Reading a nanobody's interface with a DUF2007 domain-containing protein

Target, DUF2007 domain-containing protein from Alphaproteobacteria: MREILRTNDAVLISYAASLLEDAGIHHAVFDANMSVVEGSLGILPRRLMVEDEKATRAERLLAEAGIGQ
Binder, starting nanobody: QVQLQESGGGLVQAGGSLRLSCAASGRTSSINVMGWFRQAPGKEREFVAAIFLKASGTYDADSVKGRFAISRDNAKNTVYLQMNSLKPEDTAVYYCAAGGRASGGSFLSFFNYWGQGTQVTVSS

Structure prediction before any mutation:
């Protein structure tokens, strides 16, 4: 699994996930809700993960949709 | 470049409904997202809902989830906000916004184009 997006922004994660889902790219969001257990000081960003072999295609798709570089 | 024009605002009683419209014109082919924000007097601007123009799906803020629905008319570059079960706390100026590219990992940074706003007032 390779990280293609890291953000605390739930809307941006939802947008990126929708793009991947429409393209048939399996994905997972890691570190979601860790802040519930750790309290407010250490809110970790969410990480959108894809399979290594699809990471380049996923990054290109997100870039074409206006996300990142 | 891109102009956004909101309409449909007004005065409505609590429990009532309104439908806001936002018409986009100009160079709209580079727009990837559109959405609605609102700002009540003395408060910070608040995200309400977004629609993804080049993907399936929408996103609603928790404060309006289940009551508001964002949608689009593909043929007319028009986005709608259906507001149901309105409450006095929904009183605000509602802004349409649009954009094509985010920076800094923030969804808000997509929004480079803003409408002038339309007033929604919900009376009890």
């Amino acid at each position: 699994m390779r990280e293609i997006l890291r953000t605390n922004d739930a809307v941006l994660i939802s947008y990126a996930a929708s793009l991947l889902e429409d393209a048939g790219i399996h994905h997972a969001v890691f570190d979601a809700n860790m802040s519930v257990v750790e309290g407010s000081l250490g809110i970790l960003p969410r990480r959108l993960m894809v399979e290594d072999e699809k990471a380049t295609r996923a990054e290109r798709l997100l870039a074409e949709a206006g996300i990142g570089q | 470049q891109v102009q956004l024009q909101e309409s449909g605002g007004g005065l409505v009683q609590a429990g009532g409904s309104l439908r806001l419209s936002c018409a986009a014109s100009g160079r709209t082919s580079s727009i990837n997202v559109m959405g609605w924000f609102r700002q009540a007097p003395g408060k910070e601007r608040e995200f309400v809902a977004a629609i993804f123009l080049k993907a399936s799906g929408t996103y609603d803020a928790d404060s309006v989830k289940g009551r508001f629905a964002i949608s689009r008319d593909n043929a007319k570059n028009t986005v709608y906000l259906q507001m149901n079960s309105l409450k006095p706390e929904d009183t605000a100026v509602y802004y349409c916004a649009a954009g094509g590219r985010a920076s800094g990992g923030s969804f808000l940074s997509f929004f480079n184009y803003w409408g002038q706003g339309t007033q929604v007032t919900v009376s009890s």

What does the site look like? The nanobody sits on a helical face of the target, running from A10 to D22, and on the stretch A63 to G68, with T7 and D9 at the edge. Much of this surface is nonpolar (V11, L12, L19, I67), with Y15 in the middle and the acidic D22 at one end. On the binder, F52, Y59, F107 and F110 supply aromatic surface, V33 and F47 add nonpolar contacts, and N32 and S56 make hydrogen bonds. Residues are numbered sequentially along each chain.

How is each change judged? The structures are computed, and every reported effect on binding comes from a computed interface score, not an experiment. Each step alters the current lead, which is replaced only when a step improves on it.

1. What happens when two CDR2 residues change together, F52W+S56R? In the starting binder, F52 lies against the target's S14, Y15 and S18, while S56 hydrogen-bonds to D22 and, through its backbone, to S18 and D22. Prediction: the effect is positive, a plain gain, and both changes are carried forward. W52 now rests on Y15 and hydrogen-bonds to S18; R56 forms a salt bridge with D22 and keeps a backbone hydrogen bond there. A likely reason is that tryptophan offers a larger aromatic surface that can also hydrogen-bond, though the two changes are not separated.

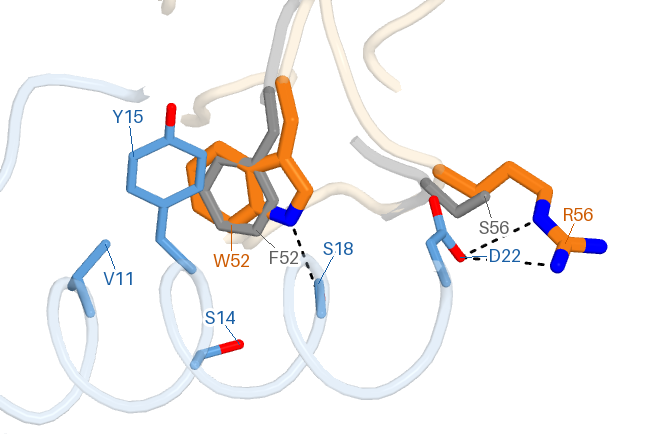
F52W+S56R beside the target's V11, S14, Y15, S18 and D22, with the old side chains gray, the new ones orange and the target blue. Dashes in these pictures mark polar contacts in a single prediction; the text follows the consensus of the predictions, so the two can differ.

2. What does A102L+L108M do in CDR3? A102 shares a backbone-to-backbone hydrogen bond with the target's G66, and L108 only grazes D9. Prediction: a plain gain, so this pair joins the current lead. L102 keeps the bond to G66 and now also rests against L12, whereas M108 has no lasting contact with the target. The added leucine surface probably suits nonpolar L12. Elsewhere, the binder's S106 gains a hydrogen bond to D9.

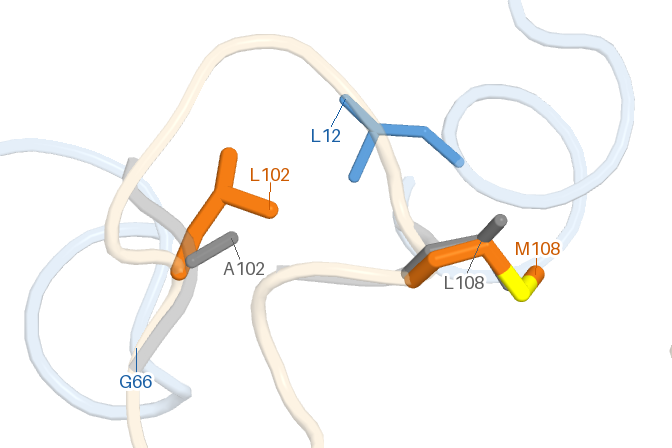
A102L+L108M, with the target's L12 and G66.

3. Can the current lead take G57P+F107Y? G57, in CDR2, comes only lightly near the target's S18. F107, in CDR3, lies against V11, L12 and Y15, and its backbone hydrogen-bonds to D9. Prediction: the effect is strongly negative, and the lead stays as it was. The model gives no reliable placement, so new contacts cannot be read. One possible reason is that tyrosine brings a polar hydroxyl to a largely nonpolar patch, but G57P may be to blame instead.

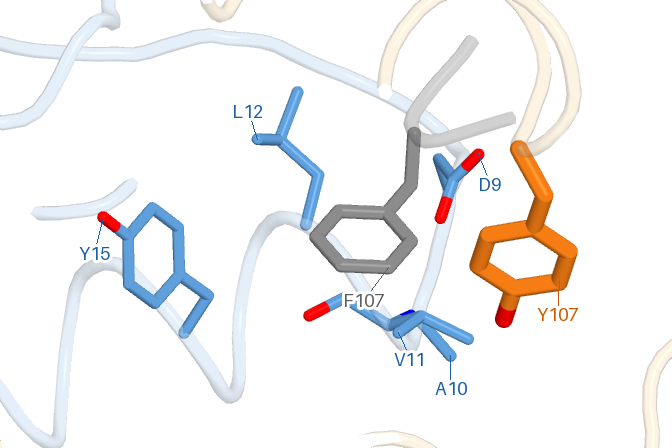
F107Y laid onto the earlier design's pose, with the target's D9, V11, L12 and Y15.

4. How does W52F+L102P fare? W52 touches the target's S14 and Y15 and hydrogen-bonds to S18; L102 touches L12 and shares its backbone bond with G66. Prediction: a large loss, and neither change is kept. No dependable pose emerges to show what replaces those contacts. Proline constrains the backbone, which may be costly where the backbone itself bonds to the target, though W52F could contribute as well.

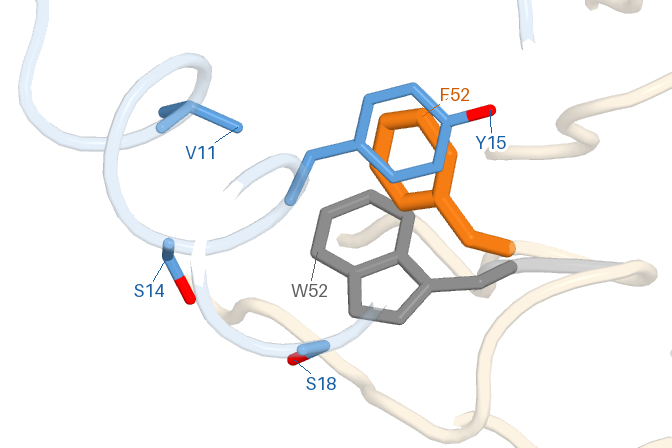
W52F laid onto the earlier design's pose, with the target's V11, S14, Y15 and S18.

5. Does R56K+G105R matter? R56 holds D22 of the target through a salt bridge and a backbone hydrogen bond, while G105, in CDR3, makes only slight contact with T7 and L12. Prediction: the effect is neutral, and the current lead remains. K56 rests against D22, with backbone hydrogen bonds to S18 and D22; R105 touches as little as the glycine did. Lysine keeps the positive charge near acidic D22, which may be why little changes.

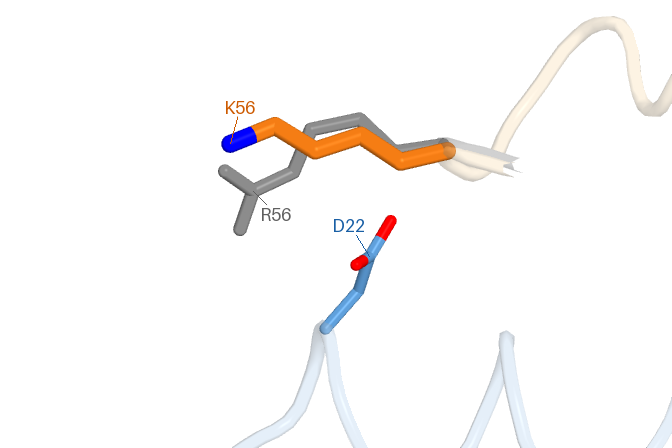
R56K, with the target's D22.

6. What if W52Y and R56S arrive together? Here W52 contacts the target's S14 and Y15 and hydrogen-bonds to S18, and R56 is salt-bridged to D22. Prediction: the effect is negative, and heavily so; the lead is unchanged. Yet Y52 touches S14, Y15 and S18 and makes hydrogen bonds to S14 and the backbone of Y15, while S56 still bonds to D22. The binder's S106 loses its bond to D9, but the contacts alone do not explain so large a loss.

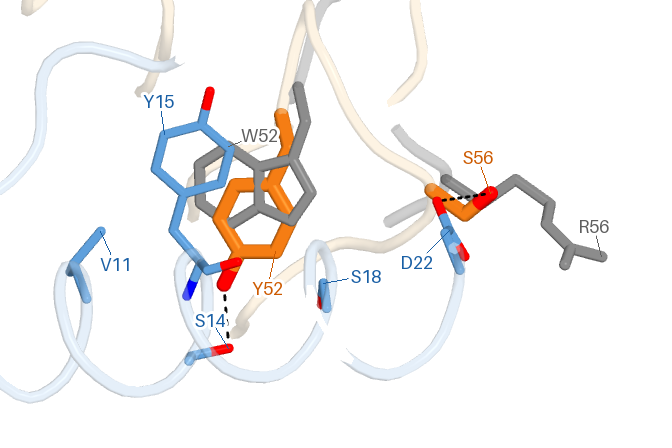
W52Y+R56S, with the target's V11, S14, Y15, S18 and D22.

7. Is G57V+F110H tolerated? G57 has only a faint contact with the target's S18, whereas F110, in CDR3, lies against Y15, G66 and I67. Prediction: a large loss, leaving the lead in place. The modelled complex is too uncertain for contacts to be assigned. Histidine is aromatic but more polar than phenylalanine, perhaps a poor match for I67; the part played by G57V is unknown.

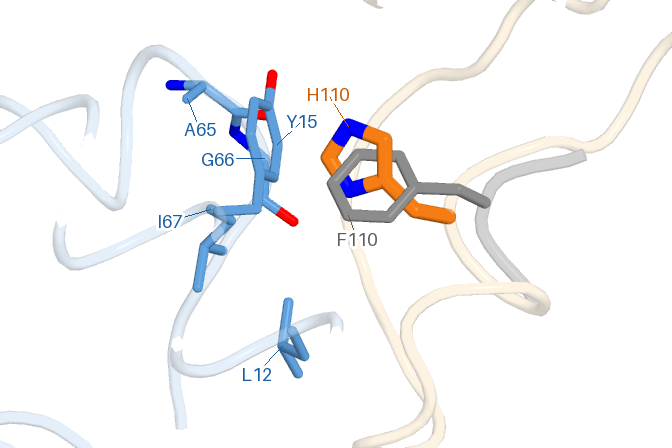
F110H, with the target's L12, Y15, A65, G66 and I67.

8. What follows from N32Y+G100S? N32, in CDR1, sits against the target's A65 and hydrogen-bonds to its backbone. G100, in CDR3, just brushes A65 and G66. Prediction: the effect is strongly negative, and the pair is dropped. No trustworthy arrangement is found. Tyrosine is larger than asparagine and lacks its amide group, which may disturb the fit at A65, but the pair leaves the cause open.

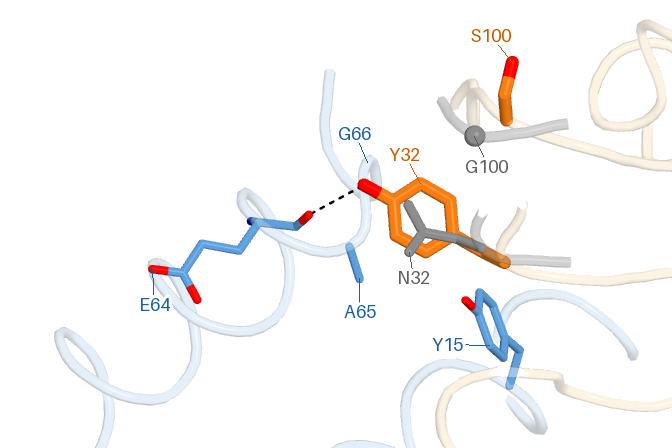
N32Y+G100S, with the target's Y15, E64, A65 and G66.

9. Could V33T+G105F help? V33, in CDR1, rests on the target's Y15; G105 has only marginal contact with T7 and L12. Prediction: a large loss, so the lead holds. The new side chains have no settled position from which to read contacts. Threonine puts a polar group where valine was nonpolar, a plausible handicap against Y15, though G105F cannot be ruled out.

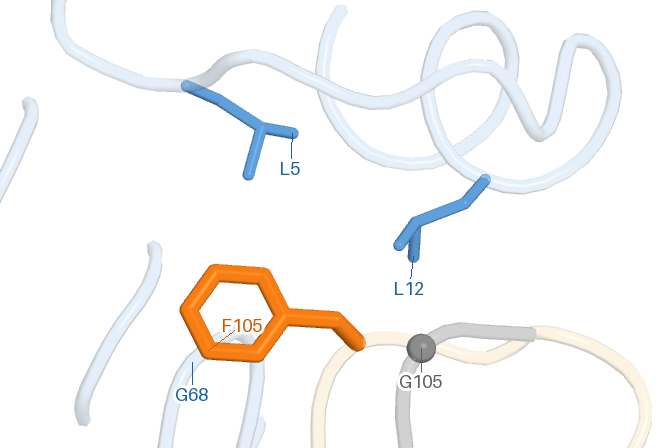
G105F, with the target's L5, L12 and G68.

10. What does R56K+F110L do? R56 pairs with the target's D22, and F110 covers Y15, G66 and I67. Prediction: the effect is negative by a wide margin, and the lead stands. Its contacts cannot be read with confidence. Because R56K is neutral alongside G105R in step 5, F110L is the likelier culprit: leucine is nonpolar but has no aromatic ring.

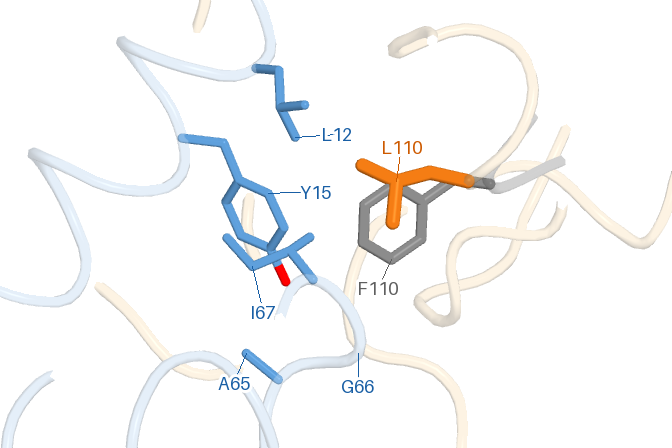
F110L, with the target's L12, Y15, A65, G66 and I67.

11. And R56K+F107Q? R56 again bridges to the target's D22; F107 lies over V11, L12 and Y15, with its backbone bonded to D9. Prediction: a large loss, and the changes are set aside. The model offers no firm pose. Suspicion falls on F107Q, since glutamine's polar amide is ill suited to a nonpolar patch.

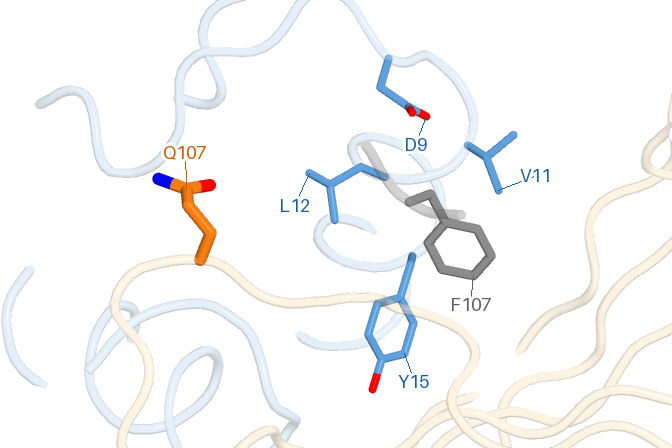
F107Q laid onto the earlier design's pose, with the target's D9, V11, L12 and Y15.

12. Can Y59R+F107L hold the site? Y59, in CDR2, touches the target's A10, V11 and S14, next to the V11, L12 and Y15 surface under F107. Prediction: the effect is strongly negative, and the lead does not move. Contacts are again unreadable. Arginine places a charge beside nonpolar A10 and V11, a probable mismatch, but the loss of the phenylalanine ring may count too.

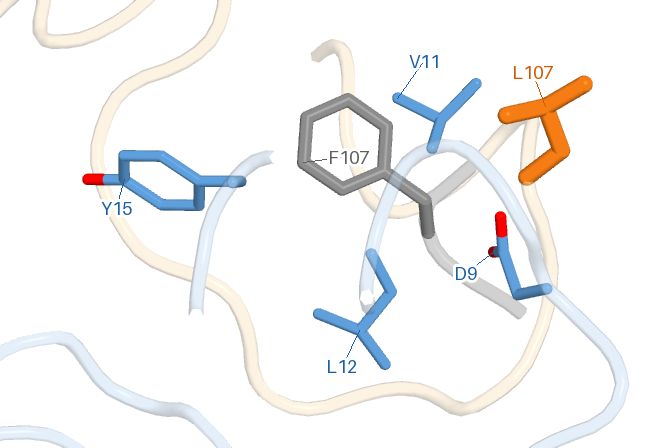
F107L, with the target's D9, V11, L12 and Y15.

13. Does R56S+G105S change anything? R56 has its salt bridge and backbone bond to the target's D22, and G105 lightly meets T7 and L12. Prediction: no real effect either way, so the lead is retained. S56 still hydrogen-bonds to D22 through both side chain and backbone, and S105 touches as little as before. A small polar side chain can apparently stand in for the charged one.

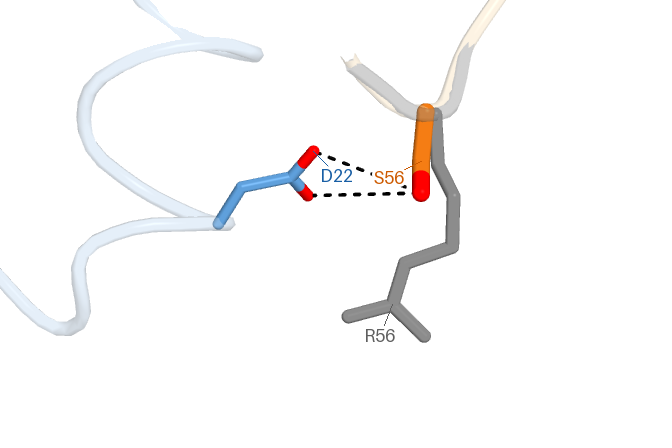
R56S, with the target's D22.

14. What about W52Y+F110L? W52 contacts the target's S14 and Y15 and bonds to S18; F110 lies against Y15, G66 and I67. Prediction: a large loss, with the lead unchanged. Y52 now sits by L19 and A65, L110 keeps only Y15, and R56 loses both its bonds to D22. The smaller side chains may no longer hold the binder in its earlier position.

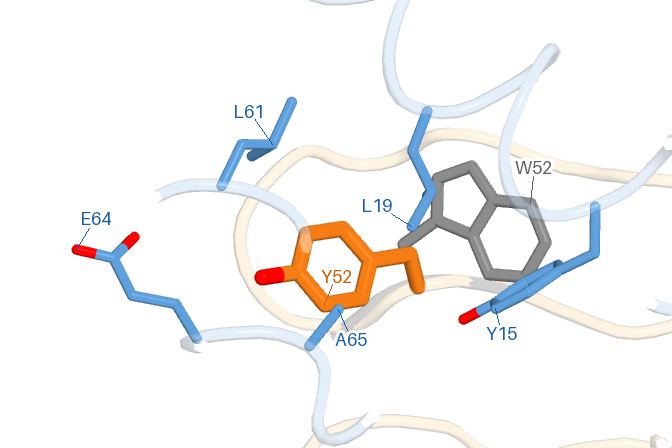
W52Y, with the old binder laid onto the new pose and the target's Y15, L19, L61, E64 and A65.

15. How does Y59D+F110L compare? Y59 rests on the target's A10, V11 and S14, and F110 on Y15, G66 and I67. Prediction: the effect is sharply negative, and nothing is carried forward. No reliable contacts can be listed. Aspartate's negative charge likely fits poorly beside A10 and V11, with F110L possibly adding to the harm.

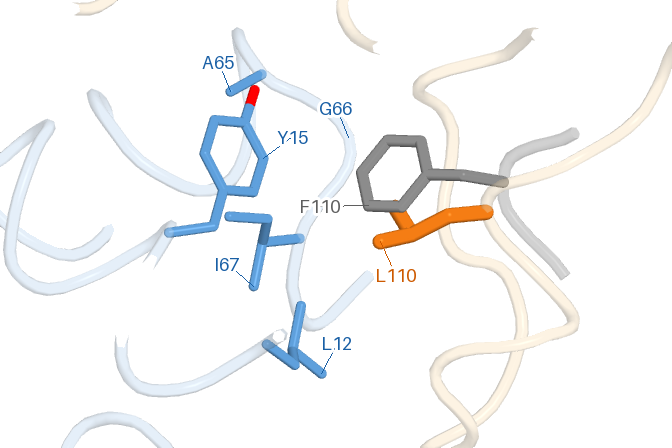
F110L, with the target's L12, Y15, A65, G66 and I67.

16. What if N32D+S106Y is tried? N32 touches the target's A65 and bonds to its backbone; S106, in CDR3, hydrogen-bonds to D9. Prediction: a large loss, and the lead survives. The pose is not dependable. Aspartate replaces a neutral amide with a negative charge, which may be unwelcome near E64, but S106Y is equally open to blame.

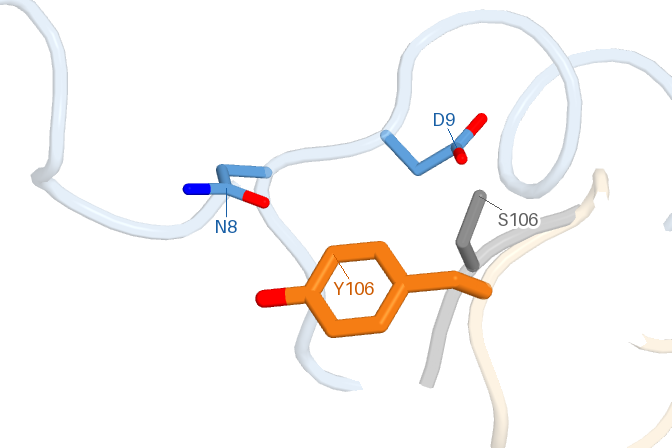
S106Y laid onto the earlier design's pose, with the target's N8 and D9.

17. Is N32T+F107Q any different? N32 bonds to the backbone of the target's A65, and F107 covers V11, L12 and Y15. Prediction: the effect is strongly negative, so both changes are discarded. The model cannot place the new residues securely. Threonine lacks asparagine's amide and glutamine is polar, so either may cost contacts.

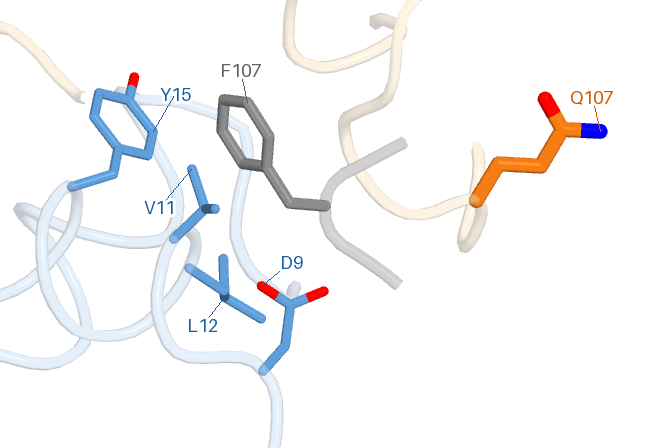
F107Q laid onto the earlier design's pose, with the target's D9, V11, L12 and Y15.

18. Can W52F+A55G keep the CDR2 contacts? W52 touches the target's S14 and Y15 and bonds to S18, while A55 rests on L19. Prediction: a large loss, and the lead stays. F52 lies against S14, Y15 and S18 but makes no hydrogen bond, G55 barely reaches S18 and L19, and R56 loses its backbone bond to D22. Phenylalanine has no polar group to replace tryptophan's bond, a likely part of the cost.

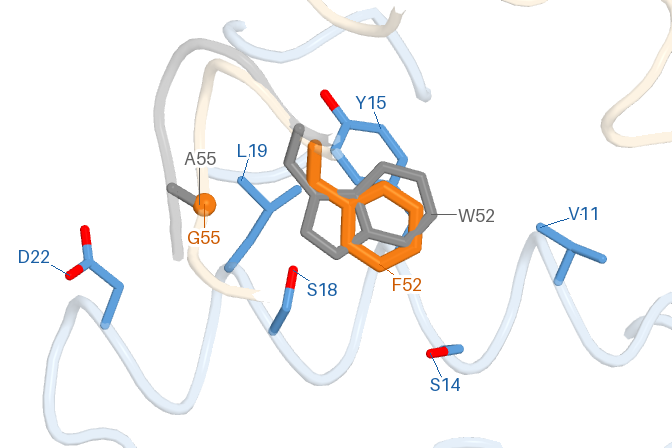
W52F+A55G, with the target's V11, S14, Y15, S18, L19 and D22.

19. What does W52Y+F107L do? W52 meets the target's S14, Y15 and S18, and F107 meets V11, L12 and Y15. Prediction: the effect is strongly negative, and the lead is kept. No pose is sound enough to interpret. Both replacements are smaller, so lost aromatic surface is a reasonable guess.

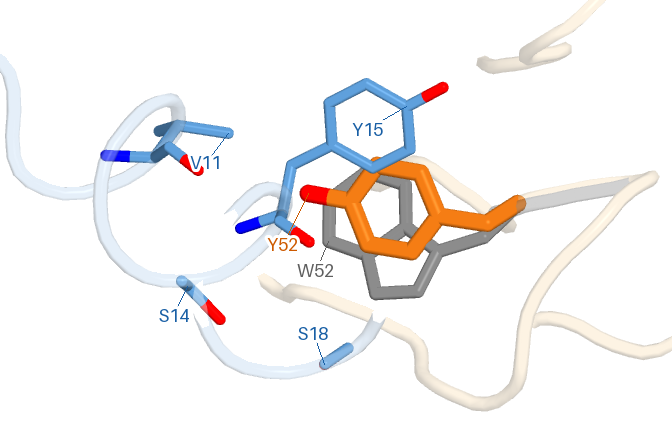
W52Y laid onto the earlier design's pose, with the target's V11, S14, Y15 and S18.

Which design is best overall? It is the lead set in step 2, carrying F52W, S56R, A102L and L108M. Its predicted gain over the start is large, and its modelled interface is moderately confident.
Final design: QVQLQESGGGLVQAGGSLRLSCAASGRTSSINVMGWFRQAPGKEREFVAAIWLKARGTYDADSVKGRFAISRDNAKNTVYLQMNSLKPEDTAVYYCAAGGRLSGGSFMSFFNYWGQGTQVTVSS

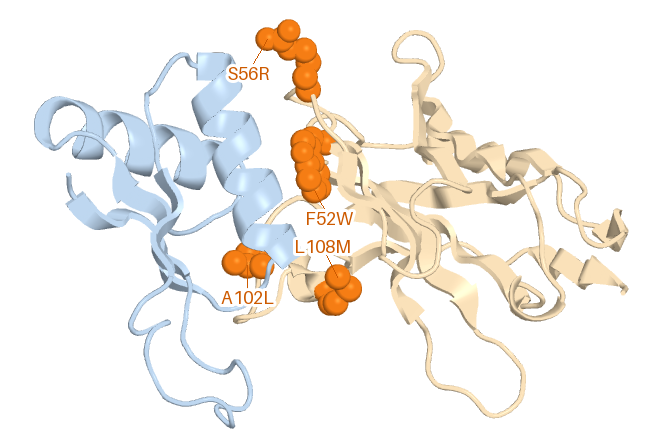
The whole final complex, target pale blue and binder pale orange, with the side chains that differ from the start as orange spheres.

What does this target want from a binder? The predictions favor aromatic side chains over its nonpolar helical face. Position 52 does best as tryptophan: phenylalanine and tyrosine fall short in every later pairing. Positions 107 and 110 favor phenylalanine; every replacement tried, polar or merely nonpolar, comes with a large loss, though always beside another change. Y59 seems to need an uncharged aromatic, and N32 its amide, with the same caution. Leucine at 102 suits L12, while proline there is a risk.

Where is there freedom? Near D22, position 56 accepts arginine, lysine or serine with little predicted difference, so a salt bridge looks optional. Position 105 tolerates arginine or serine; phenylalanine there is doubtful, having been tried only with V33T. The changes to avoid are charges against A10 and V11, polar groups in place of F107, and, more tentatively, proline or valine at G57.